# Substitutions in a nanobody against an Actinomycetes acylphosphatase

The target, an acylphosphatase from Actinomycetes (possibly one domain of it): MTGEATSRAERLRAVVHGRVQGVGFRWSVGRELSRLGLRGSAENLADGTVVVTATGPRAGVDGLVAWLCGDATPGEVVRVDVDRGPEAGGPSSGGS

The starting nanobody (VHH), numbered sequentially along its chain: EVQLVESGGGLVQAGGSLRLSCAASGFTFRIALTGWYRQAPGKQRVVVASISSDGTTNYPDSVKGRFTISRDNAKNTVYLQMNSLKPEDTAVYYCAKIGQGGNIYYPHWGQGTQVTVSS

Here is the predicted structure of the unmutated complex.
């Protein structure tokens, strides 16, 4: 029984800190996004972090955050800075 | 201070069932994203279930259909019902506060409860 409690998409921007570049991390995020029914991507940043962006059901975003916070990712995740909220409810949903 | 206390672990035969409980305190439980993770010897701690404040759940494929997470806001308690257990489910199981709205940085963990599944 899946929990599709929201009728509108949520968005996520997560900055993942740690040993996360050059270790297959972005590939693993892509697979997990698909499993959770999310659209999104992961991109390396110059400071050594990976930024993960995603949109989709709230349940999928919750699952992604739980997965990022565990040890199932390749490399070593030290910290995840999360900014999330509704996509359809605001004119600048990615802003601030 | 965030506290999470797991119970209900033990030794069980393959094919059997266990129900884990996690008593939570030190945060507003009813609005939190919580979950269960497990760590087998020599392996990484991985999520096996999560439940959001609205009751929405997520499971990895390895346990989907066998494990059920639930919550009781009146008792500040998260449960994990584990059915059809296999030897590969042997691990220390950890309850976690994963986040509570806003910015989610790092889970808070309990001390864990050992689950051992014998063949």
């Amino acid at each position: 029984m899946t929990g599709e409690a929201t009728s509108r998409a949520e968005r996520l921007r997560a900055v993942v800190h740690g040993r996360v570049q050059g270790v297959g991390f972005r590939w693993s995020v892509g697979r997990e996004l698909s499993r959770l029914g999310l659209r999104g991507s992961a991109e390396n940043l110059a400071d050594g972090t990976v930024v993960v962006t995603a949109t989709g059901p709230r349940a999928g975003v919750d699952g992604l955050v739980a997965w990022l916070c565990g040890d199932a990712t390749p490399g070593e995740v030290v910290r995840v800075d999360v900014d999330r909220g509704p996509e359809a409810g605001g004119p600048s949903s990615g802003g601030s | 201070e965030v506290q999470l206390v797991e119970s209900g672990g033990g030794l069980v035969q393959a094919g059997g069932s266990l129900r884990l409980s996690c008593a939570a305190s030190g945060f507003t439980f009813r609005i939190a994203l919580t979950g269960w993770y497990r760590q087998a010897p020599g392996k990484q701690r991985v999520v096996v279930a999560s439940i959001s404040s609205d009751g929405t759940t997520n499971y990895p494929d390895s346990v989907k259909g066998r494990f059920t997470i639930s919550r009781d806001n009146a008792k500040n308690t998260v449960y994990l019902q584990m059915n059809s257990l296999k030897p590969e489910d042997t691990a220390v199981y950890y309850c976690a506060k994963i986040g509570q709205g806003g910015n989610i940085y790092y889970p808070h963990w309990g001390q864990g409860t050992q689950v051992t599944v014998s063949s």

All structures and outcomes here are computed predictions, not assay measurements.

## Serine 52 to threonine and serine 53 to leucine

Both substitutions sit in the binder's CDR2, where Ser52 grazes target Arg58 and Asp62, and Ser53 hydrogen-bonds to the same arginine. Together they weaken predicted binding. The mutant has no reliable pose; the bulkier side chains may crowd this spot, and leucine lacks serine's hydroxyl. The starting design remains the parent sequence, the best so far, on which the next mutant is built.

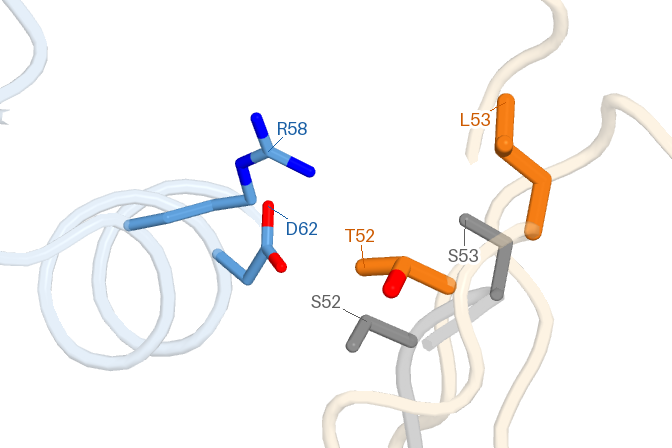
Serine 52 to threonine and serine 53 to leucine, with old side chains gray, new ones orange, and target Arg58 and Asp62 blue. These views use one predicted model apiece and draw its polar contacts as dashes; the discussion ignores those that don't recur across predictions.

## Leucine 33 to phenylalanine, asparagine 58 to serine and tyrosine 105 to alanine

In CDR1, Leu33 rests against target Asp62. In CDR2, Asn58 hydrogen-bonds to the target's Ala59 backbone and touches its Gly63, while CDR3's Tyr105 pairs backbone to backbone with target Val80. Predicted binding after these substitutions is weaker. No dependable complex emerges, and the loss cannot be assigned to any one change.

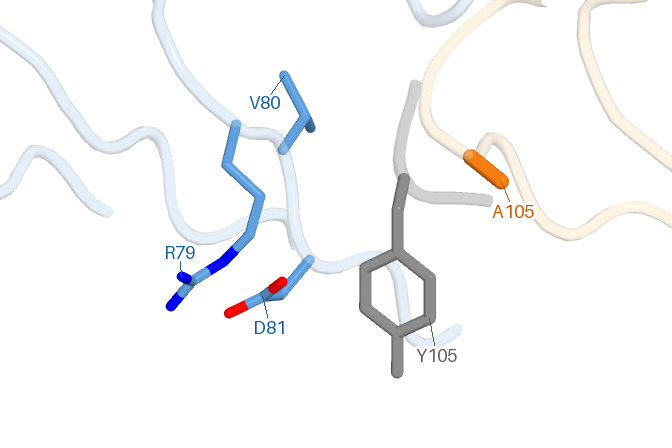
Tyrosine 105 to alanine, overlaid on the parent pose beside target Arg79, Val80 and Asp81.

## Tyrosine 106 to arginine

Tyr106 in CDR3 only brushes target Val78. In the prediction, the arginine mutant seems to bind about as strongly as the parent sequence and is not kept. Binder Arg106 lies against target Arg79, where repulsion between like charges may cancel the benefit of the added contact.

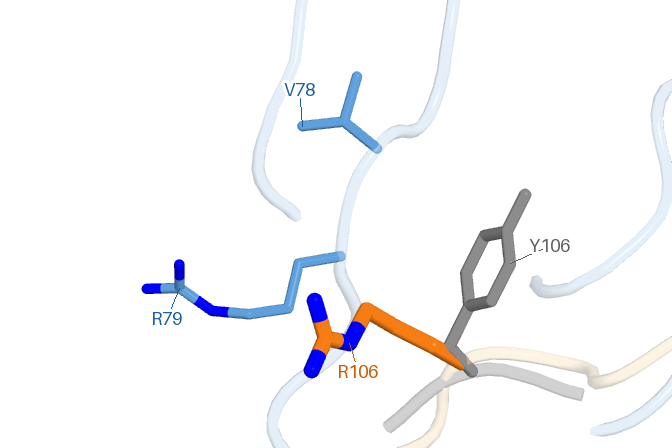
Tyrosine 106 to arginine, with target Val78 and Arg79.

## Isoleucine 98 to methionine

Ile98 in CDR3 sits against Ala66 on a target helix. Methionine here weakens modelled binding, and the mutant cannot be placed with confidence. A compact, branched side chain may fit this surface better than a longer, flexible one.

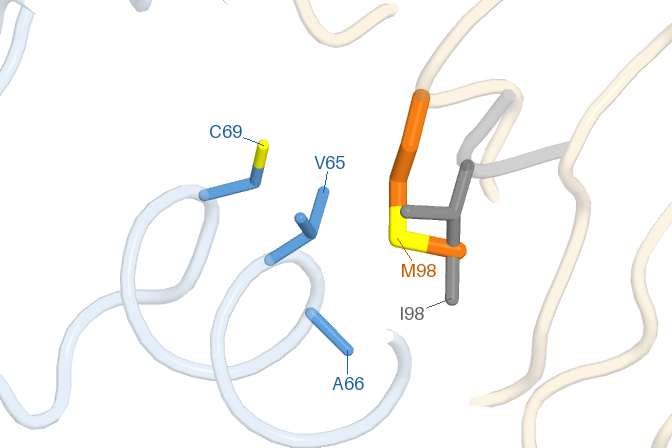
Isoleucine 98 to methionine, with target Val65, Ala66 and Cys69.

## Threonine 57 to glutamate and proline 107 to methionine

Thr57 in CDR2 has no lasting target contact, whereas Pro107 in CDR3 rests on target Cys69. Binding after the two substitutions is predicted to be weaker, and the pose is uncertain. Losing the rigid proline ring may loosen CDR3, though the added negative charge could also contribute.

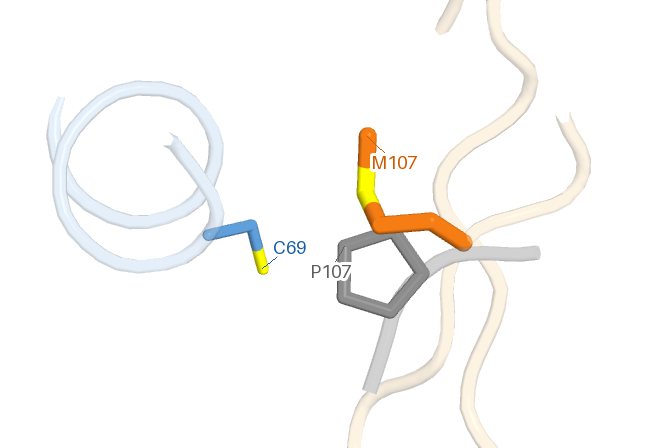
Proline 107 to methionine, with target Cys69.

## Glycine 101 to arginine

Gly101 in CDR3 makes no consistent contact with the target. The modelled arginine mutant appears to bind about as strongly as the parent sequence, which stays in place. The arginine finds no steady partner either, probably explaining the neutral result. Elsewhere, binder Ser52 gains a hydrogen bond to target Asp62, binder Arg45 loses one to target Asp71, and binder Val47 and Ile98 lose contact with target Ala66.

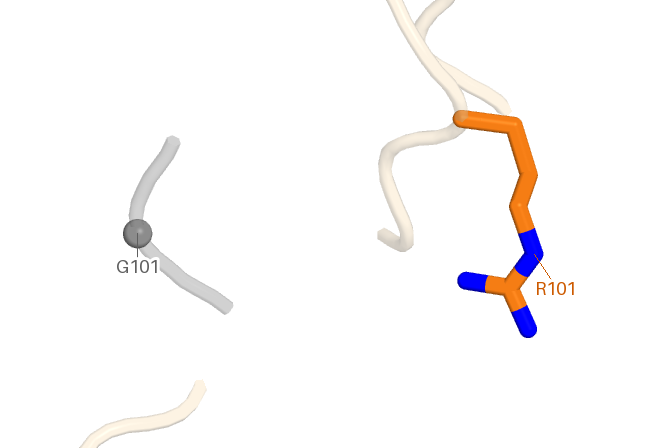
Glycine 101 to arginine, with the parent binder overlaid on the new pose and no target residue near enough to draw.

## Threonine 56 to tyrosine

Thr56 in CDR2 lies against target Ala59. Tyrosine leaves predicted binding essentially unchanged and is not carried forward. It leans on target Arg58 instead, and binder Ile98 picks up target Val65, which looks like an exchange of contacts of similar worth.

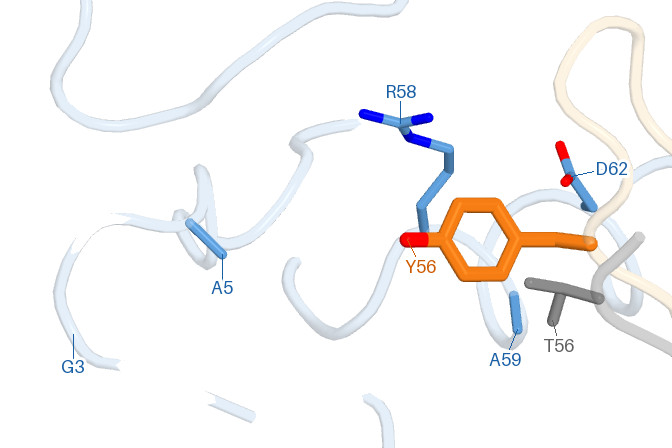
Threonine 56 to tyrosine, with target Gly3, Ala5, Arg58, Ala59 and Asp62.

## Serine 50 to asparagine and proline 107 to methionine

Ser50 in CDR2 skims target Ala66, and binder Pro107 contacts target Cys69. Computed binding after this pair is weaker, with no trustworthy pose. Both mutants carrying binder Met107 fare poorly, which suggests that the proline matters, although neither isolates it.

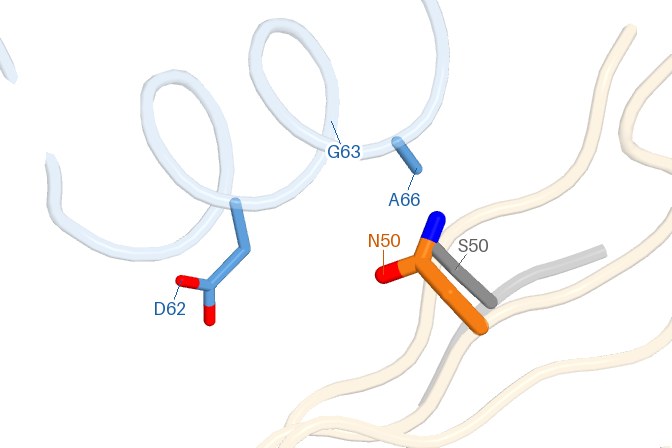
Serine 50 to asparagine, with target Asp62, Gly63 and Ala66.

## Serine 50 to arginine, asparagine 103 to tyrosine and tyrosine 105 to arginine

Binder Ser50 and CDR3's Asn103 lightly touch target Ala66 and Val82, respectively, and binder Tyr105 shares a backbone hydrogen bond with target Val80. This mutant is predicted to bind less strongly than the parent sequence. Its placement is unresolved, but long, charged arginines plausibly suit these nonpolar surroundings badly.

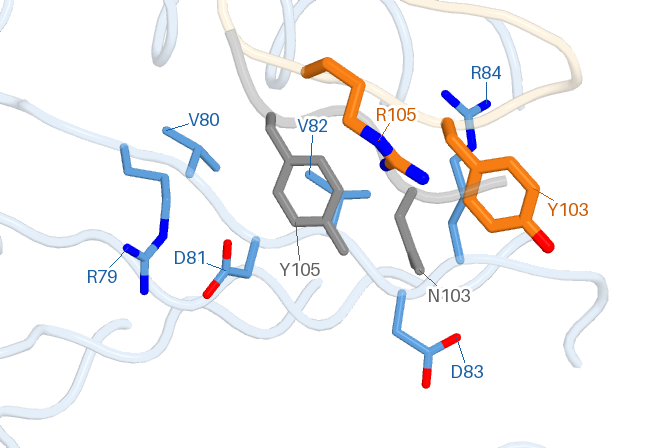
Tyrosine 105 to arginine and asparagine 103 to tyrosine, overlaid on the parent pose beside target Arg79 through Arg84.

## Serine 52 to phenylalanine, tyrosine 59 to asparagine and tyrosine 105 to arginine

In CDR2, Ser52 brushes target Arg58 and Asp62, and Tyr59 just reaches target Arg35; binder Tyr105 pairs with the backbone of target Val80. The three substitutions weaken predicted binding and leave no reliable contacts to inspect. Crowding at position 52 or losing the ring at 105 could each be responsible.

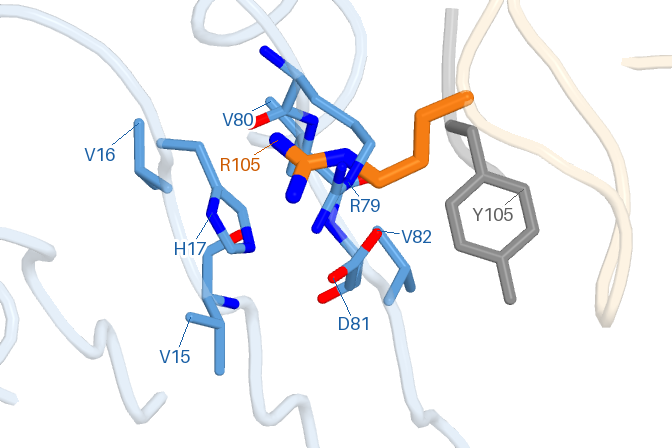
Tyrosine 105 to arginine, overlaid on the parent pose beside target Val15 through His17 and Arg79 through Val82.

## Serine 52 to tyrosine

Binder Ser52, in glancing contact with target Arg58 and Asp62, now changes alone. Binding after the substitution is expected to be weaker, and the model settles on no clear pose. Threonine and phenylalanine here also appear in poorer mutants, so there is probably little room against the target helix.

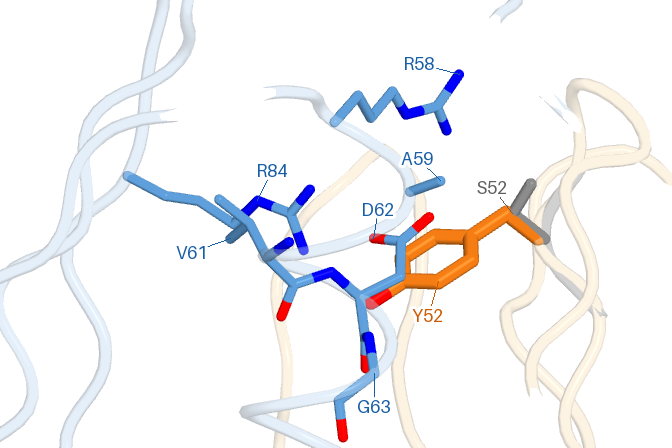
Serine 52 to tyrosine, overlaid on the parent pose near target Arg58, Ala59 and Asp62.

## Tyrosine 59 to tryptophan, isoleucine 104 to tyrosine and tyrosine 105 to phenylalanine

Binder Tyr59 grazes target Arg35. In CDR3, Ile104 skims target Val80, Asp81 and Val82, while Tyr105 bonds to that strand's backbone. The mutant seems, by prediction, to bind about as strongly as the parent sequence and is set aside.

Binder Trp59 still only grazes target Arg35, binder Tyr104 rests on target Val82, and binder Thr56 gains contact with target Arg58. Binder Phe105 preserves the backbone bond to target Val80, suggesting that the hydroxyl at 105 is dispensable.

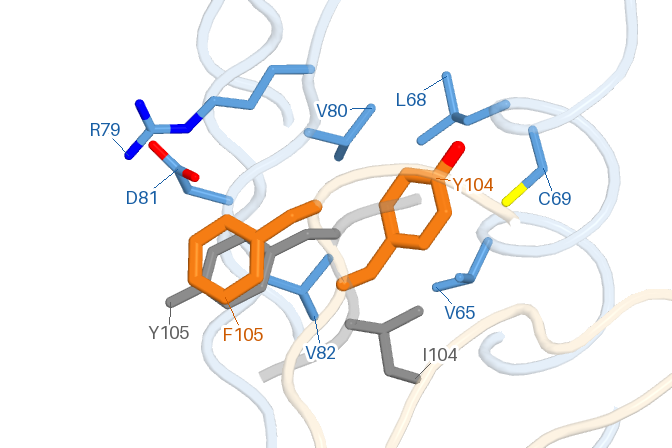
Tyrosine 105 to phenylalanine and isoleucine 104 to tyrosine, with target Val65, Leu68, Cys69 and Arg79 through Val82.

## Asparagine 58 to tyrosine

Binder Asn58 hydrogen-bonds to the backbone of target Ala59 and lies against target Gly63. Tyrosine greatly strengthens predicted binding, and this mutant becomes the parent sequence.

The hydrogen bond goes, but the ring covers target Leu36 as well as Gly63. Glycine leaves an open patch on a helix, and a broad aromatic ring probably fills it while burying the nearby leucine. The binder also gains contacts elsewhere: Tyr37 meets target Ala66, Arg45 forms a salt bridge with target Asp71, and Ser52 hydrogen-bonds to target Arg58.

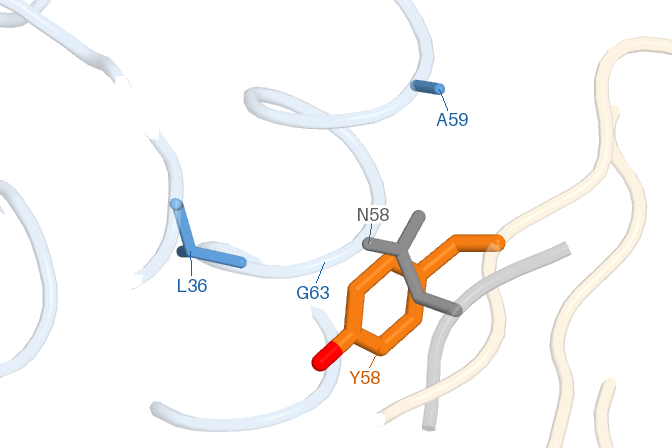
Asparagine 58 to tyrosine, with target Leu36, Ala59 and Gly63.

## Tyrosine 58 to alanine, glycine 102 to serine and isoleucine 104 to arginine

Binder Tyr58 covers target Leu36 and Gly63. In CDR3, Gly102 brushes target Val82 and Asp83, and Ile104 now rests on target Arg79. Predicted binding after these substitutions is much stronger, and all three are carried forward.

Binder Ser102 nestles against target Asp83, hydrogen-bonding to it and to the backbone of target Arg84. Binder Arg104 forms a salt bridge with target Asp81 while lying against target Arg79 despite their like charges. Binder Ala58 scarcely reaches target Ala59 and Gly63, and the recently gained contacts of binder Tyr37 and Arg45 disappear. The polar bonds along the strand probably outweigh the lost ring, though no substitution is tested alone.

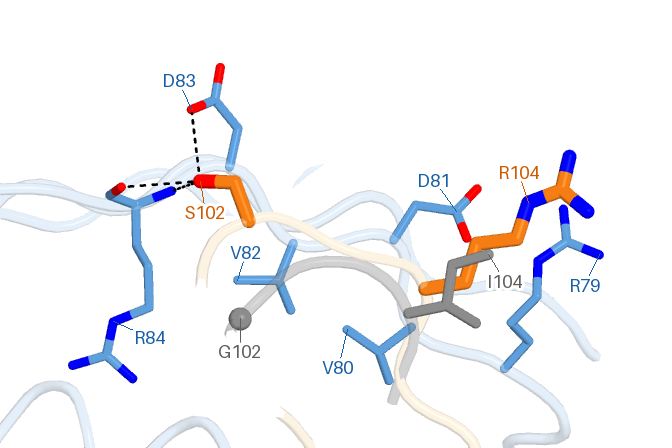
Isoleucine 104 to arginine and glycine 102 to serine, with target Arg79 through Arg84.

## Serine 52 to glycine, tyrosine 59 to aspartate and tyrosine 106 to glutamine

Binder Ser52 now hydrogen-bonds to target Arg58 and Asp62, binder Tyr59 has no steady partner, and binder Tyr106 leans on target Arg79. The mutant appears in the model to bind about as strongly as the parent sequence and is not kept.

Binder Gly52 gives up both bonds, but the backbone of binder Asp59 bonds to target Arg35. Binder Gln106 bonds to the target's Val78 backbone while staying against its Arg79. Several packing contacts shift, and binder Asp54 comes near the like-charged target Asp62. Gains and losses plausibly balance.

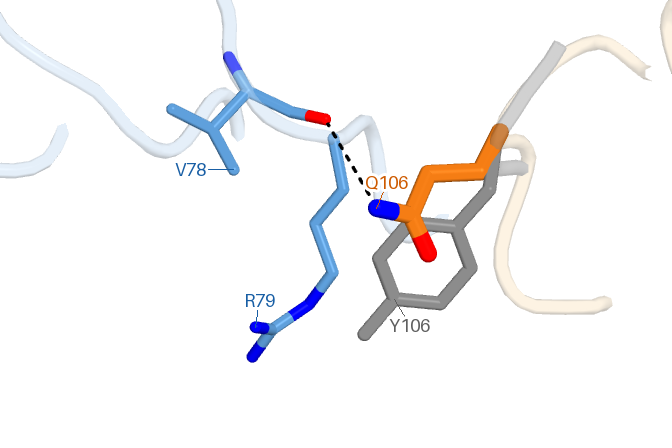
Tyrosine 106 to glutamine, with target Val78 and Arg79.

## Serine 50 to threonine and alanine 58 to tyrosine

Both CDR2 residues make only faint contact, Ser50 with target Asp62 and Ala66, and Ala58 with target Ala59 and Gly63. The pair strengthens predicted binding and enters the parent sequence.

Binder Tyr58 spreads over target Leu36, Ala59 and Gly63 and hydrogen-bonds to target Arg35, while binder Thr50 stays marginal. Binder Tyr37 regains target Ala66 and binder Arg45 its salt bridge, although binder Ser52 loses its bond to target Asp62 and binder Ile98 leaves target Ala66. Tyrosine is the likelier contributor, given its earlier effect alone, but threonine's share is unknown.

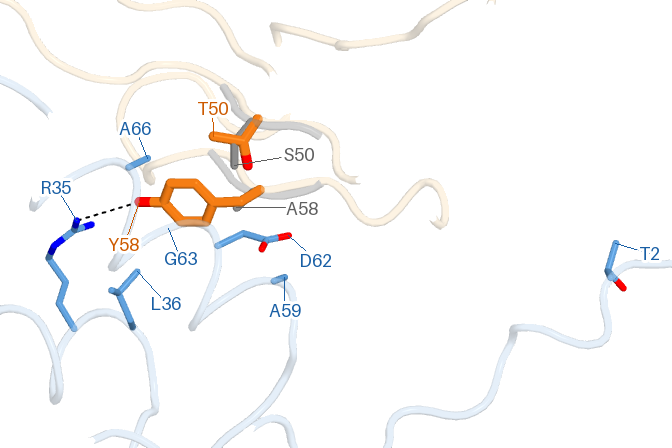
Alanine 58 to tyrosine and serine 50 to threonine, with target Arg35, Leu36, Ala59, Asp62, Gly63 and Ala66.

## Serine 102 to asparagine and tyrosine 106 to asparagine

Binder Ser102 hydrogen-bonds to the target's Asp83 and Arg84 backbone, and binder Tyr106 rests on target Arg79. Computed binding after these substitutions is about the same, so the parent sequence stands. Binder Asn102 keeps both bonds and lies against target Asp83, while binder Asn106 merely brushes target Val78. Either small polar residue seems to serve at 102, and the ring at 106 appears to add little.

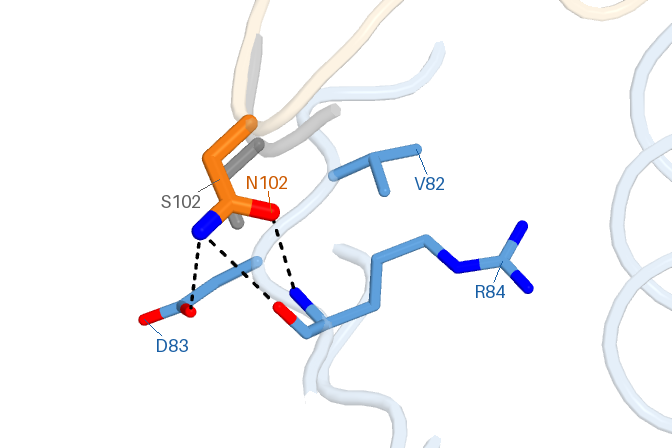
Serine 102 to asparagine, with target Val82, Asp83 and Arg84.

## Serine 50 to threonine, asparagine 58 to tyrosine, glycine 102 to serine and isoleucine 104 to arginine

The best design overall differs from the start by these substitutions. Its interface is confidently modelled, and its predicted binding is far stronger than the starting nanobody's.

Final sequence: EVQLVESGGGLVQAGGSLRLSCAASGFTFRIALTGWYRQAPGKQRVVVATISSDGTTYYPDSVKGRFTISRDNAKNTVYLQMNSLKPEDTAVYYCAKIGQGSNRYYPHWGQGTQVTVSS

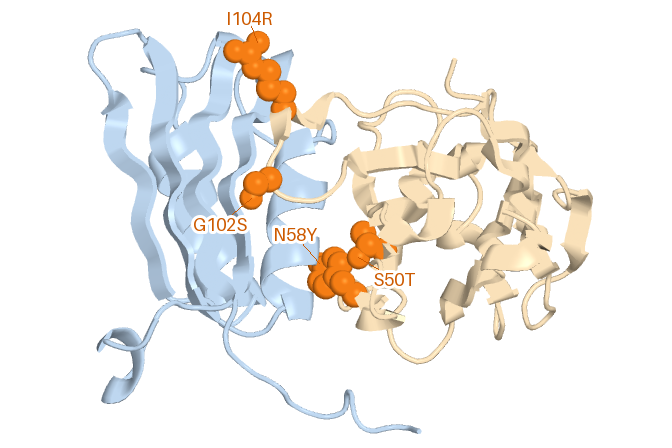
The whole final complex, with the target pale blue, the binder pale orange and side chains that differ from the start as orange spheres.

Against this target, the predictions most clearly favor tyrosine at binder position 58, covering target Leu36 and Gly63. Along the target strand, they favor a small hydrogen-bonding residue at 102, facing target Asp83 and Arg84, together with arginine at 104, facing target Asp81. They also favor an aromatic residue at 105, where the final tyrosine lies against target Val65, Cys69, Val80 and Val82. The backbones of binder Asn103 and Tyr105 pair with that strand, while framework Tyr37, Gln44 and Arg45 hold the target loop at Gly70 and Asp71, and binder Asp54 forms a salt bridge with target Arg58.

The predictions further favor keeping binder position 52 small and retaining Ile98 and probably Pro107, whereas positions 56, 101 and 106 tolerate the changes tried without gain. They disfavor bulk at 52, methionine at 98 and, on evidence from combined substitutions only, asparagine or arginine at 50 and alanine or arginine at 105.